# Reshaping a nanobody against ribonuclease P protein component 2

The target is ribonuclease P protein component 2 from Halovivax, or possibly one domain of it, a subunit of the enzyme that trims the 5′ ends of precursor tRNAs.

Target sequence: MKHLPKHLRPRWRYLSVGLETPPGESVARRSFQRECWYAAQNLLGDPGSAAADLTVVAFEFGGSDGGTSGSTEETGAKGEFGEALVRVRRGETDPARAALACIDSIDDVPVGVHVRGVSGTIRAARNSFLELA

The site spans a face of β-strands, a neighboring helix, a glycine-rich loop and the C-terminal tail. The binder is a 117-residue nanobody, numbered sequentially along its chain rather than by an antibody scheme.

Starting nanobody: QVQLQESGGGLVQAGGSLRLSCAASGSDIRYLRMGWYRQAPGKQRELVAVIKGSSTNYADSVKGRFTISRDNAKNTVYLQMDSLRPEDTAVYYCNAEYRLLEPENYWGQGTQVTVSS

Co-folded model of the target and the binder:
Amino acid sequence: MKHLPKHLRPRWRYLSVGLETPPGESVARRSFQRECWYAAQNLLGDPGSAAADLTVVAFEFGGSDGGTSGSTEETGAKGEFGEALVRVRRGETDPARAALACIDSIDDVPVGVHVRGVSGTIRAARNSFLELA
Amino acid sequence: QVQLQESGGGLVQAGGSLRLSCAASGSDIRYLRMGWYRQAPGKQRELVAVIKGSSTNYADSVKGRFTISRDNAKNTVYLQMDSLRPEDTAVYYCNAEYRLLEPENYWGQGTQVTVSS
């Protein structure tokens, strides 16, 4: 925790972000982080991107084995699922959600990016993926 | 808190089939790595099958005979077990793993599967 007075400390919000790709695809954390920066720069400009300061603070993609071959058994909905927590400065959550909604590919992999919600703590954002409705 | 309840176990003759169900409550399982493990008497618990998104993986001993699947609308995971053998006899456990930020595991109470010769 920072020792600065409350009004001088950065205030953060955390976006719970779902990722979805076609079967057998993979997205790296660093690639997602870069795409967040590009999306923010493209939509908001350099000042807007700097104000939002999008930072991937947690990231998981796919299953334990990666599931990359055409021999992977399909048992339900197609696609691979990823989960990320993206930190954003207070007051910038709406522009950040708009920027992330514009992402449609990462390193030429088609991807759906879905902001599920905004939370005041990392733990609340993490746990939001477990909420039923 | 994720709560997992297995069902569908029982006694079956070799060559038969069973379908296990794992109903989850208290949490949405869509983003979880869901799996089936089994433990025979005197042995360590071993992985049988795992599913996350469209990716599945199976222990070598069950490939081609067992199929894991999920129904997100019912918040339920299944293990279809075909061509059962006596060595498949075990308590089968449903597992949910959530790895984002820090790993957490949730376990059901288990369901007995007994395959007679």

All structures and binding outcomes here are computed, not measured. Each trial makes substitutions in the incumbent, the best nanobody so far, and is compared with it.

## Trial 1: S27->W, S54->G, E102->D

With S27->W, S54->G and E102->D, the binder is predicted to hold the target about as firmly. In CDR1, W27 still touches target L130 but loses serine's hydrogen bond to its backbone. In CDR2, G54 gives up a hydrogen bond to target E80, while D102 in CDR3 keeps the salt bridge to target R123. Neither lost bond seems essential, and the starting design stays.

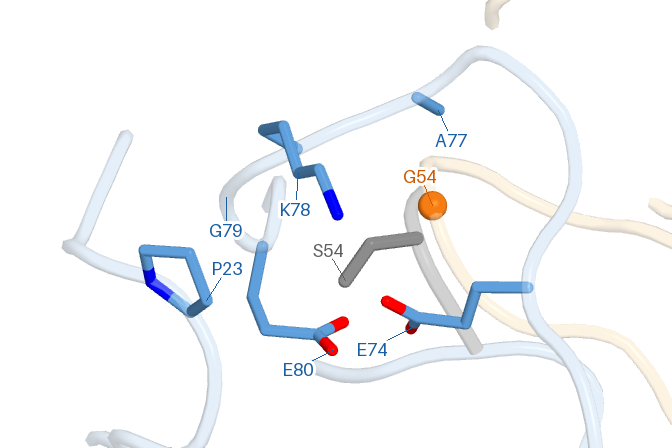
S54->G near target A77, G79 and E80, with the old side chain gray, the new one orange and target residues blue. In every panel, a dashed line is a polar contact in that particular model; some don't hold up in repeat predictions, and the text doesn't count them.

## Trial 2: D28->K, L100->V, E104->R

Should the binder carry D28->K, L100->V and E104->R, its predicted affinity falls sharply. The variant has no reliable placement, so only the old contacts can guide us. Binder D28 lies against the target's tail, L100 covers target strand residues A58, F59, E60, E83 and L85, and E104 pairs with target R126. Valine has less reach and arginine would face a like charge; either could contribute.

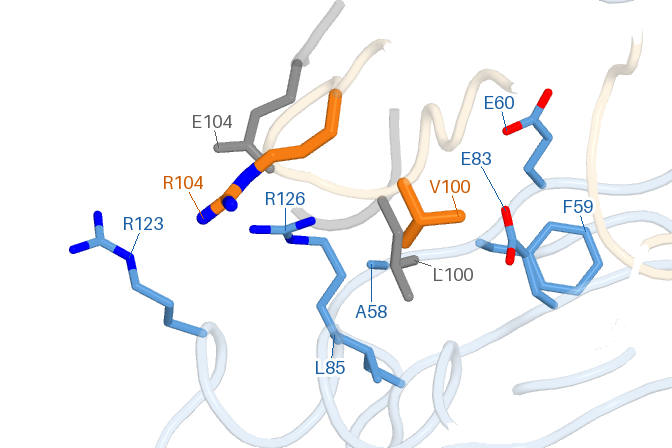
L100->V and E104->R, with target A58, F59, L85 and R126.

## Trial 3: G53->L, T56->S

Introduced into CDR2, G53->L and T56->S are a large predicted setback, leaving the binding geometry uncertain. Binder G53 only grazes target F81 and T56 has no stable partner, so lost contacts explain little. Leucine may crowd the interface or disfavor a backbone shape that glycine allows.

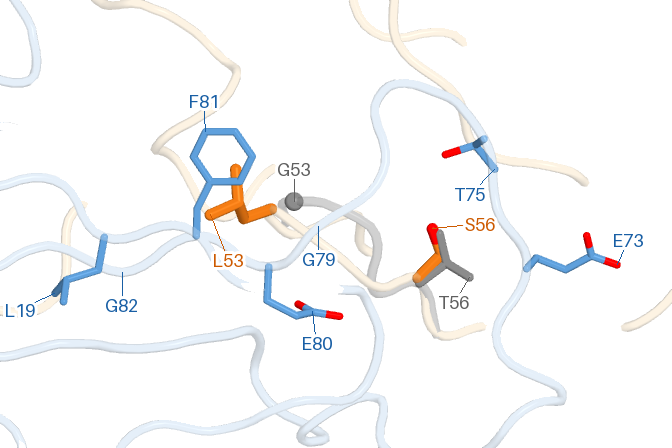
G53->L and T56->S laid onto the earlier design's pose, near target E80, F81 and G82.

## Trial 4: L32->F, Y98->G, E102->G

According to the prediction, the L32->F, Y98->G, E102->G variant binds far worse than the incumbent. No dependable pose emerges. Binder L32 and Y98 normally share target L130, and Y98 also meets target R126 and F129. The glycines remove that ring and the salt bridge to target R123, and probably loosen CDR3.

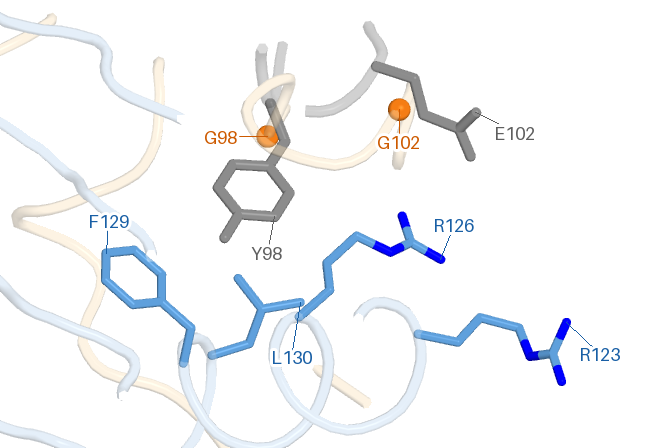
Y98->G and E102->G, with target R123, R126, F129 and L130.

## Trial 5: G26->T, E102->Y

With G26->T and E102->Y, the binder holds the target more firmly in the prediction, and this variant becomes the incumbent. Y102 surrenders the salt bridge to target R123 but lies against target R126, adding a hydrogen bond while keeping the one from its backbone. An aromatic ring suits arginine's flat, charged end.

In CDR1, T26 only brushes the tail, as glycine did. Binder D28 gains contact with target L130, and Y98 loses target F129. Tyrosine looks the likelier contributor, but the substitutions are not tested apart.

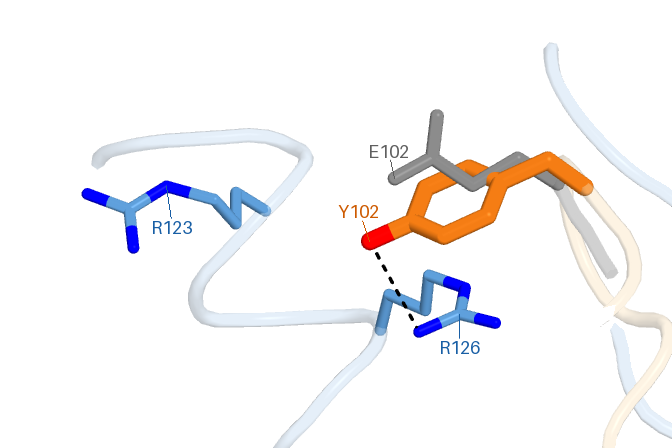
E102->Y beside target R123 and R126.

## Trial 6: S54->V, T56->Q

Should the binder carry S54->V and T56->Q, its affinity is expected to hold roughly steady. In this incumbent, S54 hydrogen-bonds to target G79 and T56 to target S69. Valine trades those G79 bonds for nonpolar contact with target A77 and G79, while glutamine only skims the glycine-rich loop. This edge seems accommodating, and the incumbent stays.

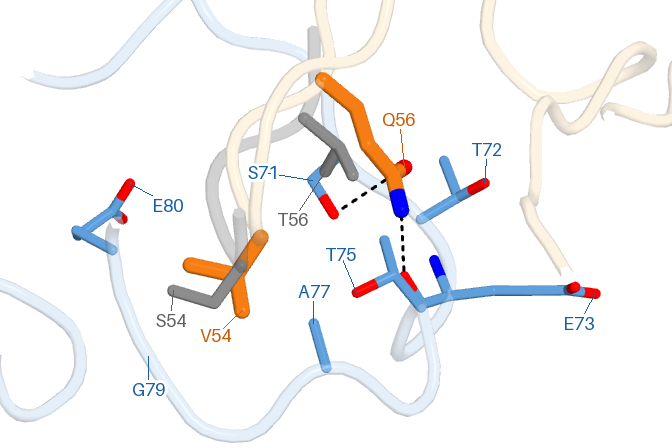
S54->V and T56->Q, with target S71, T75, A77 and G79.

## Trial 7: L100->N, L101->Q

Introduced into CDR3, L100->N and L101->Q are a severe setback for predicted binding. The variant cannot be placed with confidence. In the incumbent, L100 covers the strands and L101 sits between target A58, I122 and R126. Amides probably pay to shed water here without replacing the leucines' hydrophobic fit.

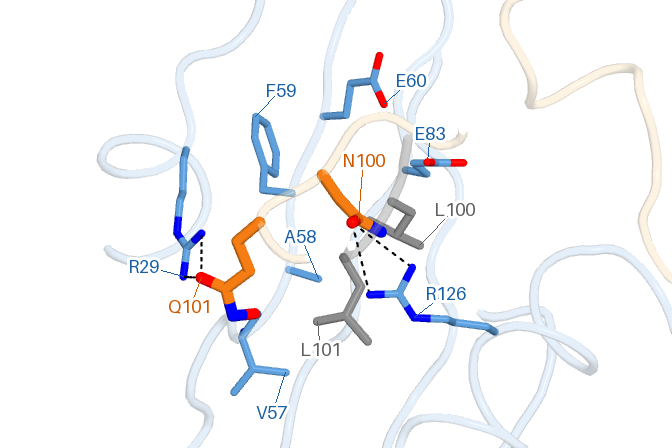
L100->N and L101->Q, with target A58, F59, E60 and R126.

## Trial 8: S54->N, Y58->K, Y102->N

The S54->N, Y58->K, Y102->N variant is predicted to bind about as well as the incumbent, which stays. The pose shifts: N54 adds backbone bonding to target T75, and K58, replacing a tyrosine with no steady partner, forms a salt bridge with target E73. N102 keeps only its backbone bond to target R126. Gains in CDR2 may offset the lost ring.

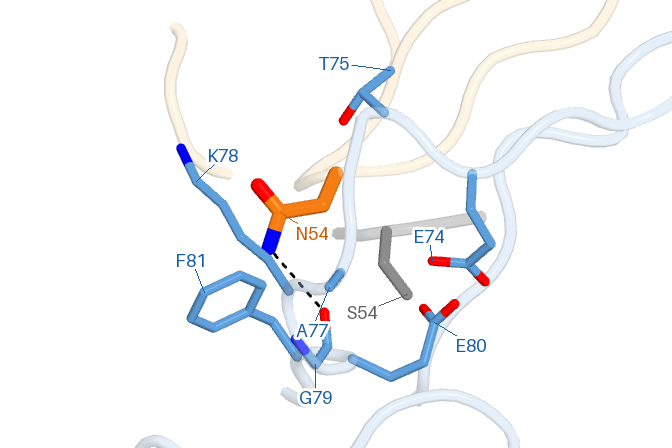
S54->N among target T75, K78 and G79.

## Trial 9: S54->D, Y98->H

With S54->D and Y98->H, the binder is predicted to hold the target much less firmly, and its position becomes uncertain. Aspartate brings negative charge near target E80. Histidine offers less surface than tyrosine to target R126 and L130, and may miss the bond to the R126 backbone. Either could be responsible.

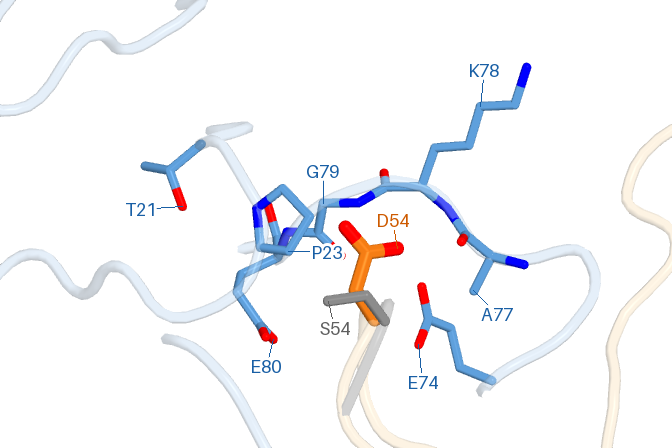
S54->D laid onto the earlier design's pose, near target E74, G79 and E80.

## Trial 10: D28->W, Y31->E, L100->I

Should the binder carry D28->W, Y31->E and L100->I, its computed affinity drops steeply. No trustworthy pose results. Binder Y31 normally rests against target G18, E83, R116 and F129, so glutamate removes a ring and puts acid beside acid. Tryptophan adds bulk at the tail, and isoleucine branches earlier than leucine, but their shares of the loss are unknown.

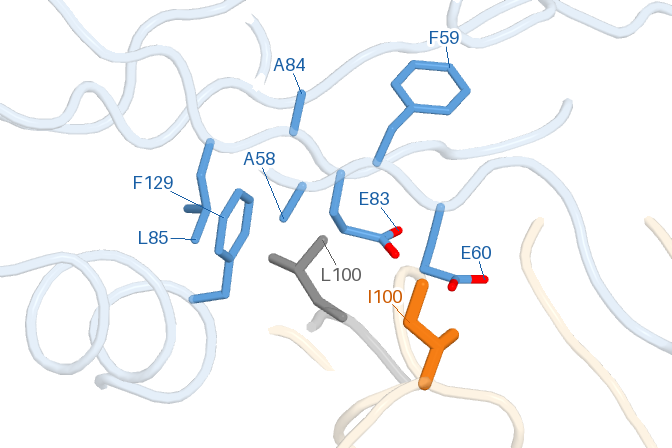
L100->I laid onto the earlier design's pose, with target A58, F59, E83 and L85.

## Trial 11: S54->G, T56->F, N57->D

Introduced together, S54->G, T56->F and N57->D are about neutral for predicted binding, so the incumbent stays. G54 makes backbone bonds to target G70 and G79. F56 trades the bond to target S69 for a backbone bond to T68 and contact along that loop, while D57 loses asparagine's bond to the target D65 backbone. The loop seems able to adapt to quite different side chains.

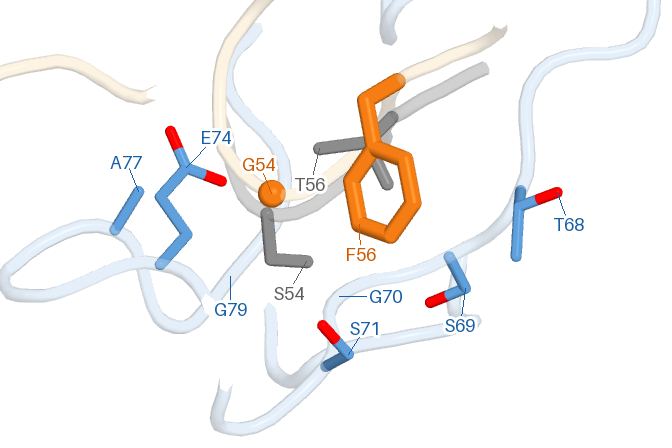
S54->G and T56->F, with target T68, G70, S71 and G79.

## Trial 12: Y31->E, T56->N, E104->Q

According to the prediction, the Y31->E, T56->N, E104->Q variant binds far worse than the incumbent. Its placement is unresolved. Binder position 56 has tolerated larger changes, so suspicion falls on losing the Y31 ring and neutralizing E104, the salt-bridge partner of target R126.

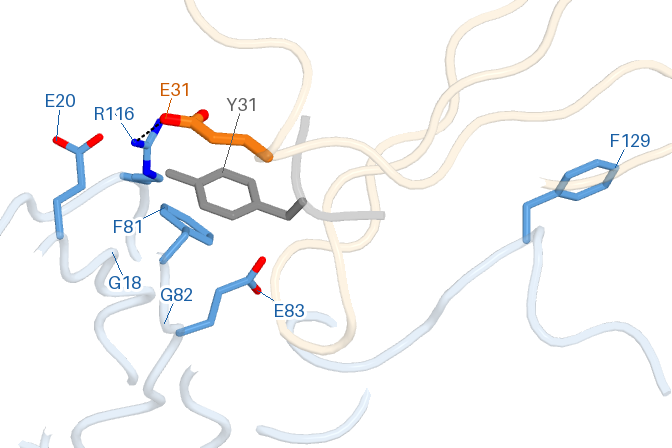
Y31->E, with target G18, E83, R116 and F129.

## Trial 13: R30->A, Y31->N, Y98->R

With R30->A, Y31->N and Y98->R, the binder's modelled hold is much weaker, and no convincing pose appears. Alanine relieves a like-charge approach to target R116 but removes the side chain lying on target F81. Both tyrosines, which flank the end of the target's helix, also go. The effects cannot be separated.

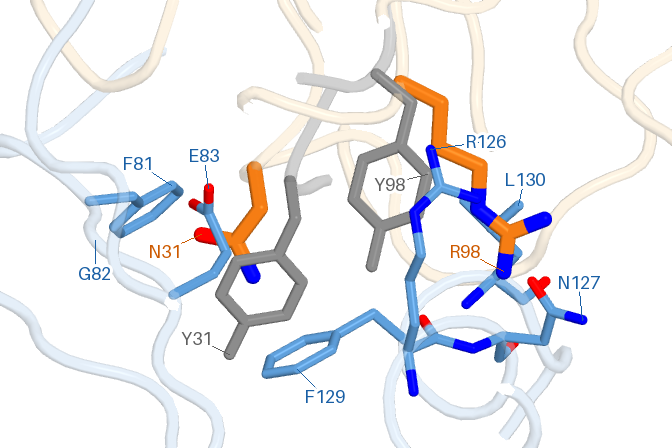
Y31->N and Y98->R laid onto the earlier design's pose, with target E83, R126, F129 and L130.

## Trial 14: K52->N, S54->T, Y98->R

Should the binder carry K52->N, S54->T and Y98->R, its predicted affinity rises, making this the new incumbent. N52 stays against target G62 and G63 but gives up lysine's salt bridge to target E83. R98 takes over that partner while keeping contact with target R126 and L130, despite R126's like charge. Arginine at 98 is therefore workable, at least with R30 and Y31 intact.

T54, offering both a methyl and a hydroxyl, nestles among target P23, A77, G79 and E80 and hydrogen-bonds to E80. In CDR1, T26 gains a backbone bond to target L132 and D28 a salt bridge to target R116, though binder Y31 leaves E83 and L100 leaves F129. The credit belongs to the combination.

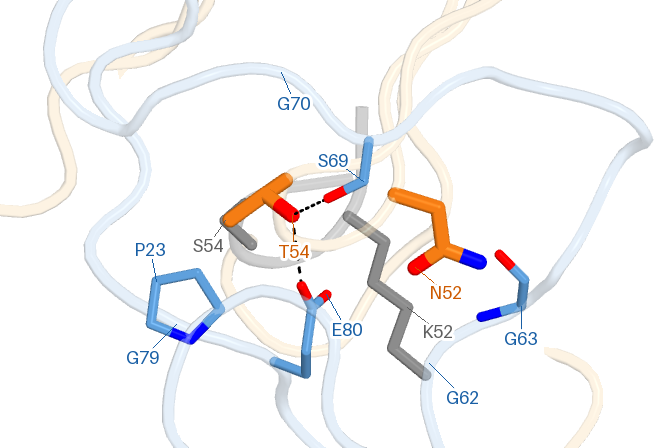
S54->T and K52->N, with target P23, G62, G63, G79 and E80.

## Trial 15: T26->F, R98->Y

Introduced into the incumbent, T26->F and R98->Y are a predicted setback. Tyrosine touches target E83 and F129 but cannot form the salt bridge, and N52 supplies no charge to replace it. F26 meets target L130 but loses the backbone bond to L132. Binder D28 also loses its backbone bond to the tail, which S27's new bonds to target E131 apparently fail to make up for.

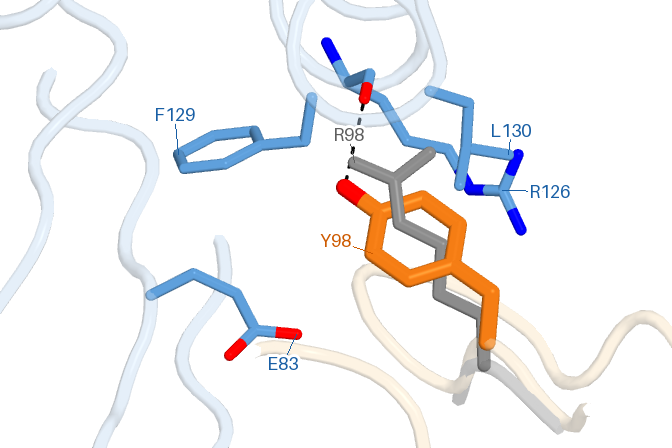
R98->Y, with target E83, R126, F129 and L130.

## Trial 16: R98->K, R99->K

The R98->K, R99->K variant is computed to bind worse than the incumbent. K99 still touches target E60, and K98 keeps the salt bridge to target E83 but loses L130. Binder T26 and D28 lose their backbone bonds to the tail, and D28 its pairing with target R116. Charge alone seems insufficient; arginine's broader end may help seat the tail.

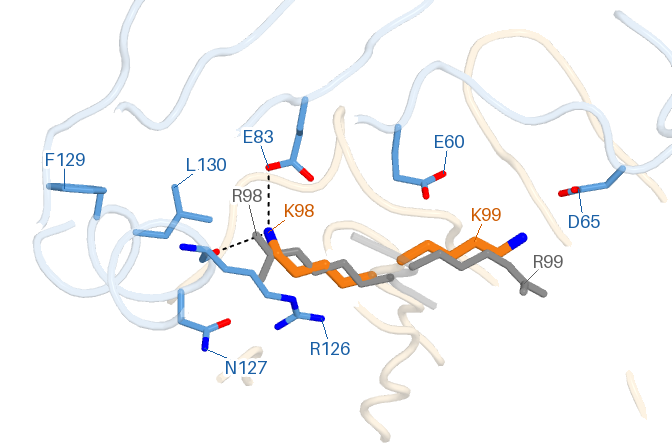
R98->K and R99->K, with target E60, E83, R126 and L130.

## Trial 17: T54->P, L100->R, E104->L

With T54->P, L100->R and E104->L, the binder is predicted to hold the target far less firmly. It has no credible pose. Proline lacks threonine's hydroxyl and backbone NH, and leucine cannot pair with target R126. Arginine at 100 would have acidic neighbors in target E60 and E83, but may fit poorly over A58, F59 and L85.

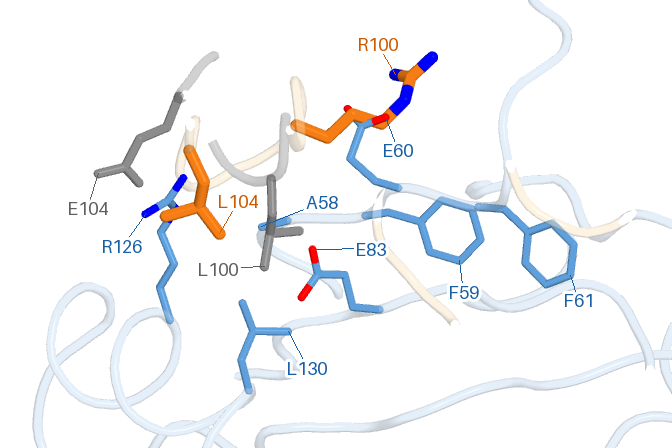
L100->R and E104->L laid onto the earlier design's pose, with target A58, E60, E83 and R126.

## Trial 18: T26->L, D28->M, R30->Q

Should the binder carry T26->L, D28->M and R30->Q, its expected affinity falls a long way. The pose shifts. L26 touches target L130 but loses the backbone bond to L132. M28 meets target E131, abandoning the R116 salt bridge and L130 backbone bond, while Q30 scarcely reaches target F81. Greasier side chains seem a poor substitute for CDR1's polar links.

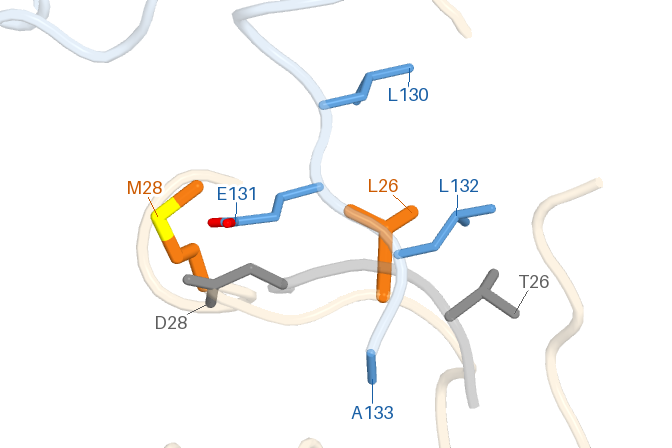
D28->M and T26->L, with the old binder laid onto the new pose, beside target L130, E131 and L132.

## What this target wants from a binder

The best design comes from trial 14 and carries G26->T, K52->N, S54->T, Y98->R and E102->Y. It is predicted to bind far better than the start, with a confidently modelled interface.

Final nanobody: QVQLQESGGGLVQAGGSLRLSCAASTSDIRYLRMGWYRQAPGKQRELVAVINGTSTNYADSVKGRFTISRDNAKNTVYLQMDSLRPEDTAVYYCNAERRLLYPENYWGQGTQVTVSS

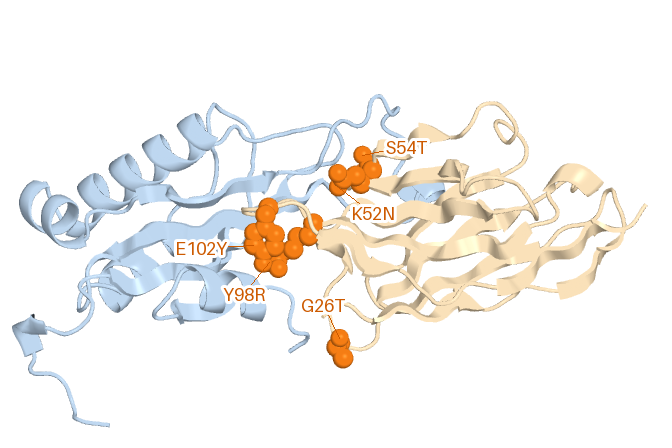
The final complex, with the target pale blue, the binder pale orange and side chains that differ from the start as orange spheres.

In CDR3, the predictions favor leucines at 100 and 101 against the target's strands and helix, arginine at 98 bridging to target E83, and Y102 and an acidic 104 around target R126. In CDR1, they favor T26 and D28 bonding to the tail's backbone, with D28 also pairing with target R116. R30 lies on target F81, and aromatic Y31 reaches between F81 and F129. CDR2 is more permissive at 54 and 56–58, though the best combination has N52 and T54 and keeps G53.

The predictions argue against replacing L100 or Y31, removing the charge at 104, shortening the CDR3 arginines to lysine, or putting bulky residues at 26, 28 and 53. Every trial changes several positions, so these preferences are inferences from combinations.